Researcher: The target is a DUF5666 domain-containing protein from Lacibacter, possibly just one domain of it: MKPLFIPLLISFLFLGLTSRSQSVTEKDFRLMIDGKIYSDTVNLITVSDLLKMKTVTVNFTWINVKSLVIYYQPAFCEASIQRCTTNILCNDAKDLTKKMKPGDIVGISADEAVNRQGVKVYIKEVFFRIK

The starting nanobody, numbered sequentially along its chain: QVQLQESGGGLVQAGGSLRLSCAASGRNFRIAFMGWYRQAPGKERELVATIFSQGIANYADSVRGRFTIARDNAKNTVYLQMNSLNPEDTAVYYCNAYAVNKETFSVDDYWGQGTQVTVSS

The predicted pose of the binder on its target:
């Protein structure tokens, strides 16, 4: 019977489980790279392994990544960006990655991602430090 | 469409401390990362520190262990705590940010006007 749904939700909150409501918001979206979710803190990686990365998706399959932006922060130079026009890491981004040195930071983000209604959504970036 | 405002610069004696702040303002943006650069007279601009949205920080070797960068995402503000200052730290300090427009998803970099830090011996 549906009248008890709201009381069960309140009871669940007292147990701490309902504080994690089943509704999905933008803060729940995570990028996946070749099906893997990376830490939302530092991710250490070699240039070789970073170059093997291909496909960027989201942990909710109805979110469609249309394009990418890659942030490149060298230790001693100004930061730069590279865009890819699909959810596949492009050759221009790989060319930038090849120039990275230990300690440099690379960020990977969705430049555009949309839900089922075609509404643009926001997904937190993934950051790597080159080892 | 994003404005960066530095504050907290000034004159300090060697061995002293300063705390710089940089506040980002504007509409419909999210900061991907922020950082501090510095430029002494006659020298090229150089990286001091950067911090990303997840709190990952990077430091120039010359400031590592003396400077600490921190970020308040709710206020779109970055701080640079500068300890054990020496005369070689004298420079104009510039805030930099990469911001994402929430409506268009374009990404652009922005620079502040700079704040002078002078360390006297």
């Amino acid at each position: 019977m549906k009248p008890l749904f709201i009381p069960l939700l309140i009871s669940f909150l007292f147990l701490g489980l309902t504080s994690r409501s089943q509704s999905v918001t933008e803060k729940d979206f995570r990028l996946m790279i070749d099906g893997k979710i990376y830490s939302d803190t530092v991710n250490l990686i070699t240039v070789s392994d970073l170059l093997k990365m291909k496909t960027v998706t989201v942990n909710f399959t109805w979110i469609n990544v249309k394009s990418l932006v890659i942030y490149y922060q060298p230790a001693f130079c100004e930061a730069s960006i590279q865009r890819c026009t699909t959810n596949i890491l492009c050759n221009d981004a790989k060319d930038l990655t090849k120039k990275m040195k230990p300690g440099d930071i690379v960020g990977i983000s969705a430049d555009e991602a949309v839900n089922r209604q075609g509404v643009k959504v926001y997904i937190k970036e993934v950051f790597f430090r080159i080892k | 469409q994003v404005q960066l405002q530095e504050s907290g610069g000034g004159l300090v004696q060697a061995g002293g401390s300063l705390r710089l702040s940089c506040a980002a303002s504007g509409r419909n943006f999210r900061i991907a990362f922020m950082g501090w650069y510095r430029q002494a007279p006659g020298k090229e601009r150089e990286l001091v520190a950067t911090i990303f949205s997840q709190g990952i920080a990077n430091y120039a070797d010359s400031v590592r262990g003396r400077f600490t960068i921190a970020r308040d995402n709710a206020k779109n503000t970055v701080y640079l705590q500068m300890n054990s200052l020496n005369p070689e730290d004298t420079a104009v300090y510039y805030c930099n940010a990469y911001a994402v427009n929430k409506e268009t998803f374009s990404v652009d970099d922005y620079w502040g006007q700079g704040t002078q830090v002078t360390v006297s011996s």

Modeller: Every structure and binding outcome here is a computed prediction, with nothing measured experimentally.

Researcher: In the binder's CDR2, Phe52 rests against the target's Gln73, Ile105 and Phe127. What does Phe52 to Tyr do?

Modeller: It is predicted to be harmful, and no reliable complex emerges. The added hydroxyl may fit poorly in this largely nonpolar patch. The starting design remains the reference.

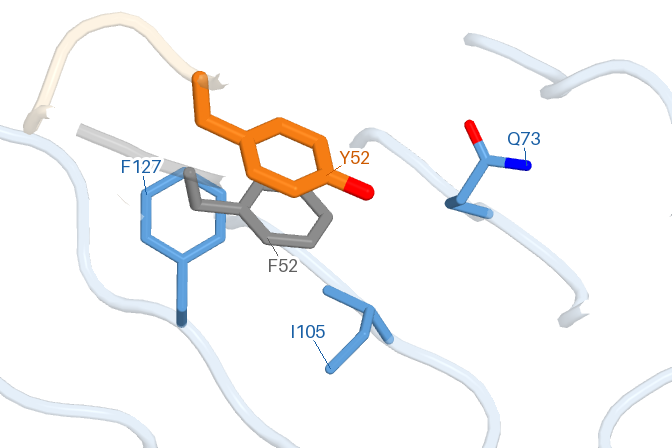
Phe52 to Tyr near the target's Gln73, Ile105 and Phe127, with the old side chain gray, the new one orange and target residues blue. Here and below, any dashes link polar atoms that lie close in one sampled model; some don't hold up in repeat predictions, and the text doesn't count them.

Researcher: What about Asn58 to Leu in CDR2 with Tyr98 to Phe in CDR3? Asn58 grazes the target's Ala75, Gly103 and Arg129. Tyr98 contacts its Ala79 and Ile81, hydrogen bonding to the Ala79 backbone.

Modeller: This pair is predicted to be helpful and becomes the reference. Phe98 keeps both contacts without the hydrogen bond, while Leu58 brushes target residues including Pro74, Ala75 and Ile105. Nonpolar side chains may suit these surfaces, though neither mutation can be credited alone.

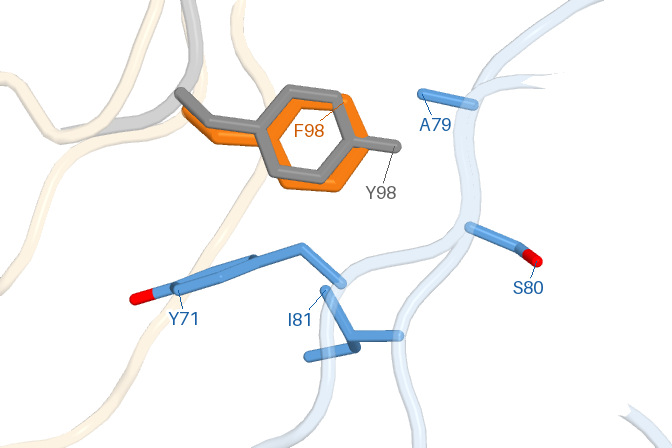
Tyr98 to Phe beside the target's Tyr71, Ala79 and Ile81.

Researcher: Take Ala32 to Val in CDR1, Thr50 to Ile in CDR2 and Phe105 to Met in CDR3. On the target, Ala32 touches Tyr71, Thr50 hydrogen bonds to Gln73, and Phe105 meets Asp111, Lys120 and Val121.

Modeller: Together they are predicted to be very harmful, leaving no trustworthy binding mode. Losing a hydroxyl or an aromatic ring could be responsible. None is kept.

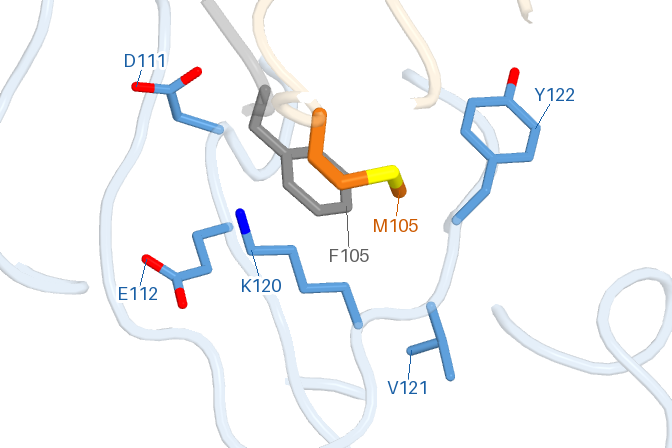
Phe105 to Met near the target's Asp111, Lys120, Val121 and Tyr122.

Researcher: And Ile56 to Thr? This CDR2 isoleucine lies against the target's Thr41, Val42 and Phe127.

Modeller: That mutation is predicted to be severely harmful and is dropped. The binder cannot be placed with confidence, probably because smaller, polar threonine covers this hydrophobic spot poorly.

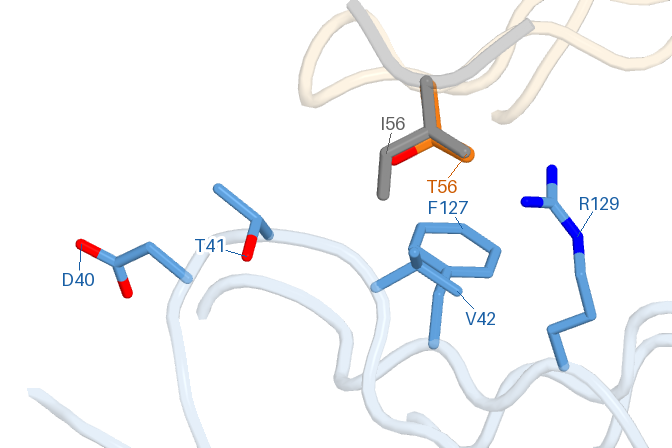
Ile56 to Thr near the target's Thr41, Val42 and Phe127.

Researcher: How does Ala32 to Val fare alone, at its contact with the target's Tyr71?

Modeller: Alone it is predicted to be helpful, giving a new reference. Valine keeps Tyr71 and also reaches the target's Glu125, plausibly filling spare room, although the binder's Phe105 and Val107 each lose a contact. The earlier triple's setback therefore seems to involve its other mutations.

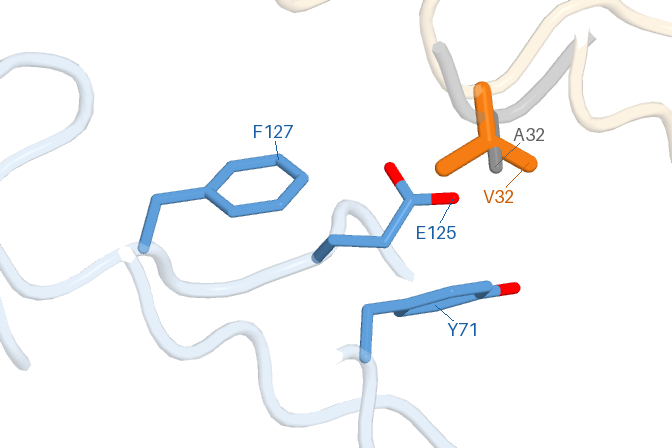
Ala32 to Val with the target's Tyr71, Glu125 and Phe127.

Researcher: Consider Gln54 to Leu in CDR2, plus Phe105 to Lys and Val107 to Tyr in CDR3. Gln54 touches the target's Phe127 and hydrogen bonds to its Glu125 backbone. Phe105 meets its Lys120, and Val107 contacts its Ile81 and makes a backbone hydrogen bond to its Arg83.

Modeller: The combination is predicted to be very harmful, with no dependable complex, so the reference stands. Leucine cannot supply glutamine's side-chain hydrogen bond, lysine might repel Lys120, and tyrosine may be too bulky.

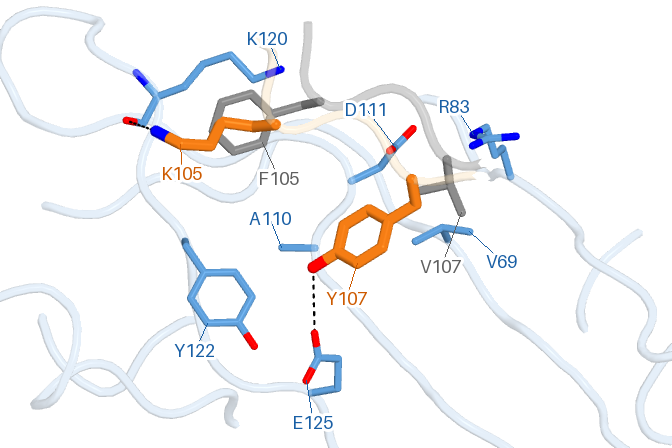
Val107 to Tyr and Phe105 to Lys near the target's Val69, Arg83, Asp111 and Lys120.

Researcher: Suppose the same Gln54 and Val107 contacts are altered by Gln54 to Ala and Val107 to Met?

Modeller: This variant too is predicted to be strongly harmful and is discarded. Its placement is uncertain. Alanine removes the amide and methionine replaces a compact branched side chain, and either could matter.

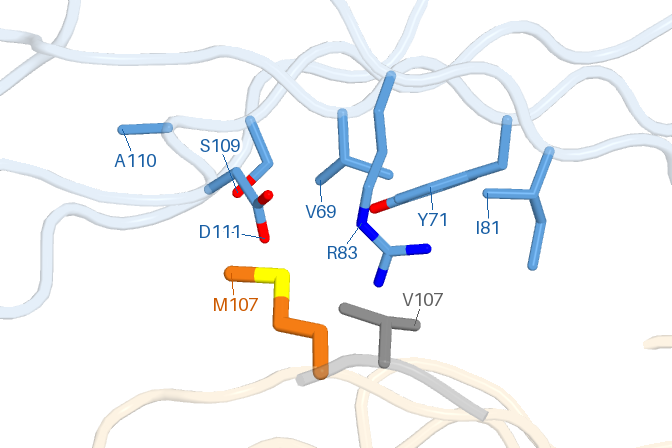
Val107 to Met near the target's Val69, Tyr71, Ile81 and Arg83.

Researcher: What of Thr50 to Tyr with Phe98 to Asn? Thr50 bonds to the target's Gln73, and Phe98 covers its Ala79 and Ile81.

Modeller: They are predicted to be highly harmful, yielding no convincing complex, and neither stays. Tyrosine may crowd Gln73, while asparagine offers little to a hydrophobic surface.

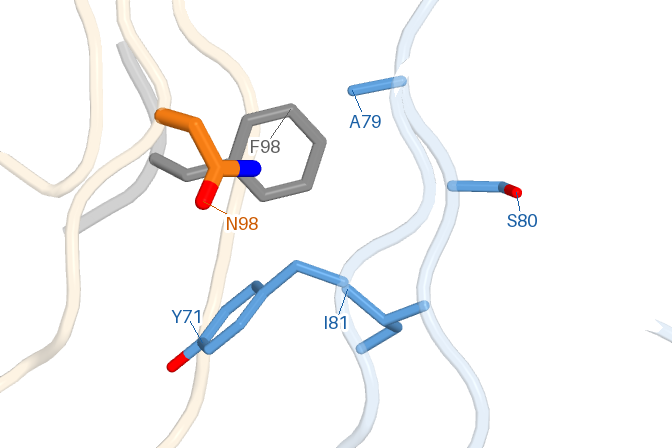
Phe98 to Asn beside the target's Tyr71, Ala79 and Ile81.

Researcher: In CDR3, Ser106 only skims the target's Arg83. What about Ser106 to Lys?

Modeller: It is predicted to be harmless but no real gain, so the reference is unchanged. Lysine also just skims Arg83, which may explain the small effect. The binder's Leu58 gains contact with the target's Ile105, while Val107 loses its hold on the target's Ile81 and Arg83.

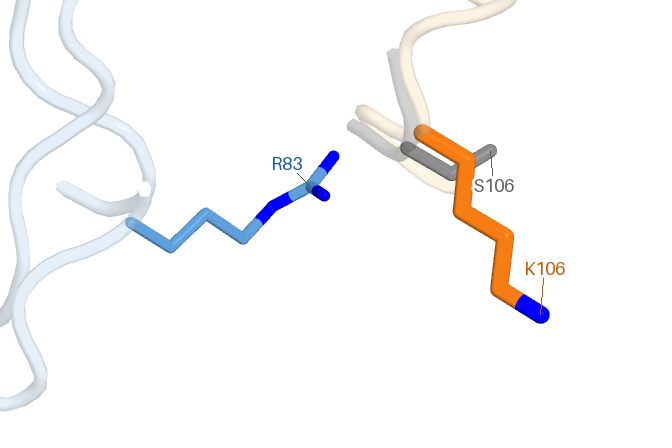
Ser106 to Lys beside the target's Arg83.

Researcher: And Leu58 to Phe with Val107 to Tyr? Leu58 sits against the target's Ala75, and Val107 against its Ile81 and Arg83.

Modeller: Both are set aside, as the pair is predicted to be very harmful. No credible arrangement appears, perhaps because one or both rings need more room than is available.

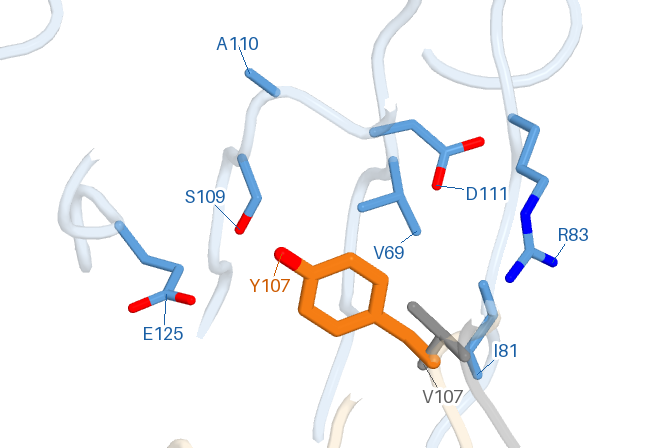
Val107 to Tyr near the target's Val69, Ile81, Arg83 and Asp111.

Researcher: What does Thr50 to Val do alone, given threonine's hydrogen bond to the target's Gln73?

Modeller: It is predicted to be harmful and is not kept. Valine still touches Gln73 but cannot bond to it, and the binder's framework Tyr37 loses its hydrogen bond to the target's Ala79 backbone. Since the two side chains have similar shapes, a small polar residue seems preferable here.

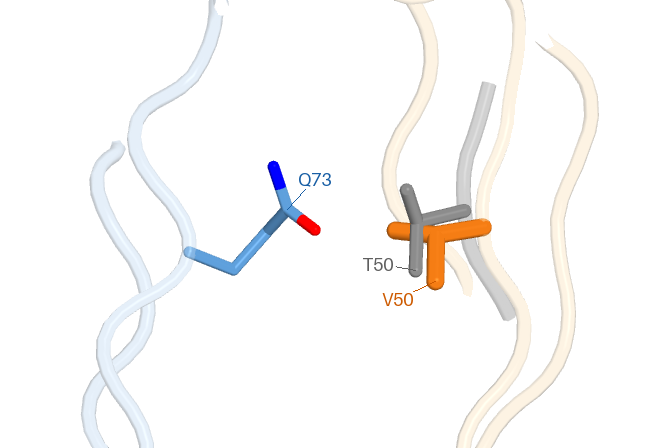
Thr50 to Val beside the target's Gln73.

Researcher: Take Arg30 to Gln in CDR1, Ala57 to Ile in CDR2 and Ser106 to Lys. Arg30 touches the target's Tyr122 and forms a salt bridge with its Glu125. Ala57 hydrogen bonds through its backbone to the target's Arg129, and Ser106 skims its Arg83.

Modeller: This trio is predicted to be helpful and becomes the reference. Gln30 keeps Tyr122 without the salt bridge, and Ile57 keeps the backbone bond. Lys106 now pairs with the target's Asp111, despite the nearby positive Arg83, and the binder's Lys102 pairs with the target's Glu26. These bridges may contribute, but Lys106 alone gave no gain. Val107 leaves Ile81, and Thr50 loses its Gln73 hydrogen bond, so that bond is apparently not essential.

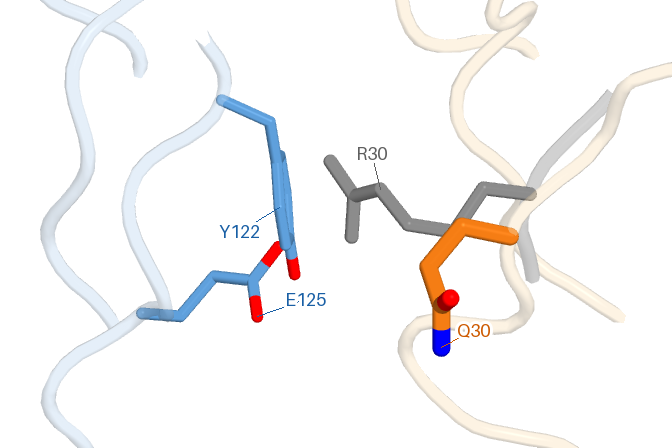
Arg30 to Gln near the target's Tyr122 and Glu125.

Researcher: What about Val32 to Thr, Phe33 to Gly and Val107 to Phe? All three old side chains touch the target's Tyr71. Val32 also meets its Glu125 and Phe127, CDR1's Phe33 meets its Ala79, and Val107 bonds to its Arg83.

Modeller: The set is predicted to be very harmful and is rejected. Thr32 hydrogen bonds to Glu125, Gly33 makes no lasting contact, and Phe107 shifts to the target's Val69 while keeping the Arg83 bond. All three leave Tyr71, a likely cost even though the binder's Phe52 now reaches it. The Lys106 salt bridge also disappears.

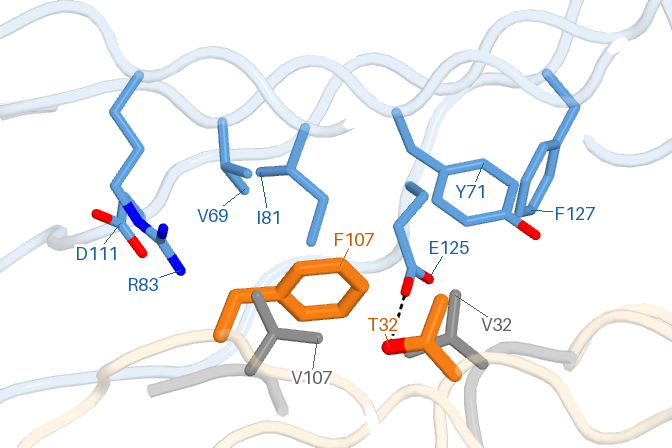
Val107 to Phe and Val32 to Thr around the target's Val69, Tyr71, Arg83 and Glu125.

Researcher: And Ile57 to Leu, Thr104 to Ile and Val107 to Pro? Ile57 bonds to the target's Arg129, CDR3's Thr104 grazes its Lys120, and Val107 engages its Tyr71 and Arg83.

Modeller: These are predicted to be strongly harmful, so the reference holds. Both backbone bonds persist, Ile104 still grazes Lys120, and Pro107 trades Tyr71 for the target's Val69 and Asp111. Proline might strain the loop, but the contacts do not explain so large a drop.

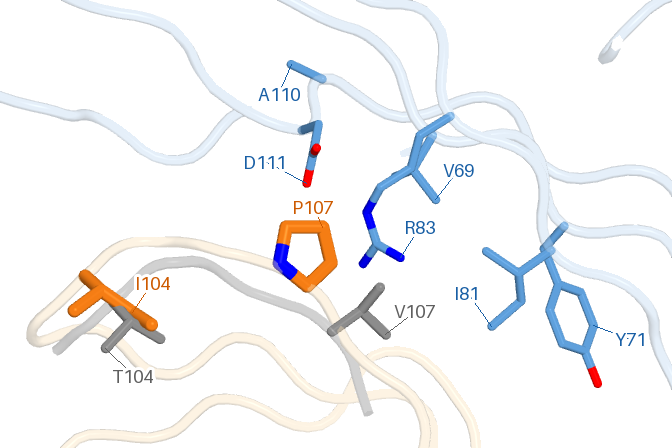
Val107 to Pro and Thr104 to Ile near the target's Val69, Tyr71, Arg83 and Asp111.

Researcher: How about Phe105 to Val with Val107 to Met? Phe105 lies along the target's Lys120, Val121 and Tyr122, and Val107 again engages its Tyr71 and Arg83.

Modeller: This pairing is predicted to be very harmful and is not adopted. Val105 loses Val121. Met107 keeps the Arg83 bond but leaves Tyr71 for the target's Val69, Ser109, Tyr122 and Glu125. The binder's Val32 also loses Tyr71, and its Phe33 loses Ala79, suggesting that the new contacts come at the expense of the CDR1 fit.

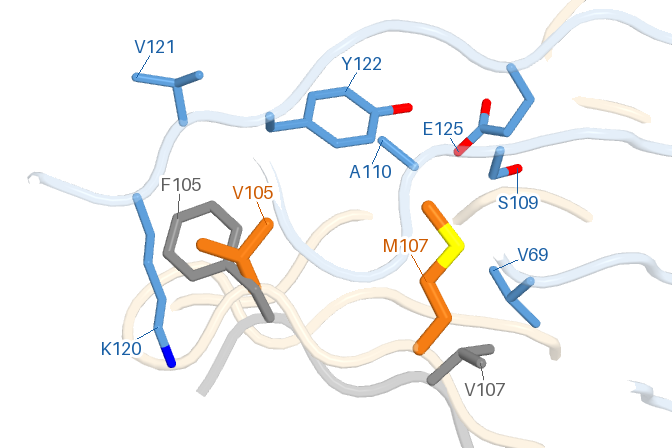
Val107 to Met and Phe105 to Val near the target's Val69, Lys120, Tyr122 and Glu125.

Researcher: Which design is best overall?

Modeller: The one carrying Gln30, Val32, Ile57, Leu58, Phe98 and Lys106, predicted to be far better than the start, with a confidently modelled interface: QVQLQESGGGLVQAGGSLRLSCAASGRNFQIVFMGWYRQAPGKERELVATIFSQGIILYADSVRGRFTIARDNAKNTVYLQMNSLNPEDTAVYYCNAFAVNKETFKVDDYWGQGTQVTVSS

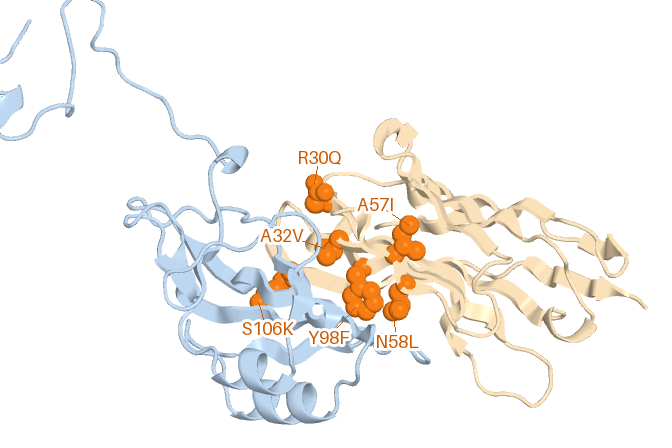
The final complex, with the target pale blue, the binder pale orange and side chains that differ from the start as orange spheres.

Researcher: What does this target want from a binder?

Modeller: The predictions favor close nonpolar contact. The binder's Val32, Phe33 and Val107 surround the target's Tyr71, its Phe52 and Ile56 cover the target's Phe127, and its Phe98 covers the target's Ala79 and Ile81. Binder Phe105 lies along the target's Lys120 to Tyr122.

Polar contacts complete the modelled interface. Binder Gln54 bonds to the target's Glu125 backbone, and the backbones of binder Ile57 and Val107 bond to its Arg129 and Arg83. Binder Arg45, Lys102 and Lys106 pair with the target's Glu78, Glu26 and Asp111, respectively.

On the binder, single mutations favor valine over alanine at 32 and threonine over valine at 50, and argue against polar replacements for Phe52 or Ile56. The predictions also favor keeping Phe33, Gln54, Phe105 and especially compact Val107: every variant replacing one of them fares much worse, though always with other mutations alongside.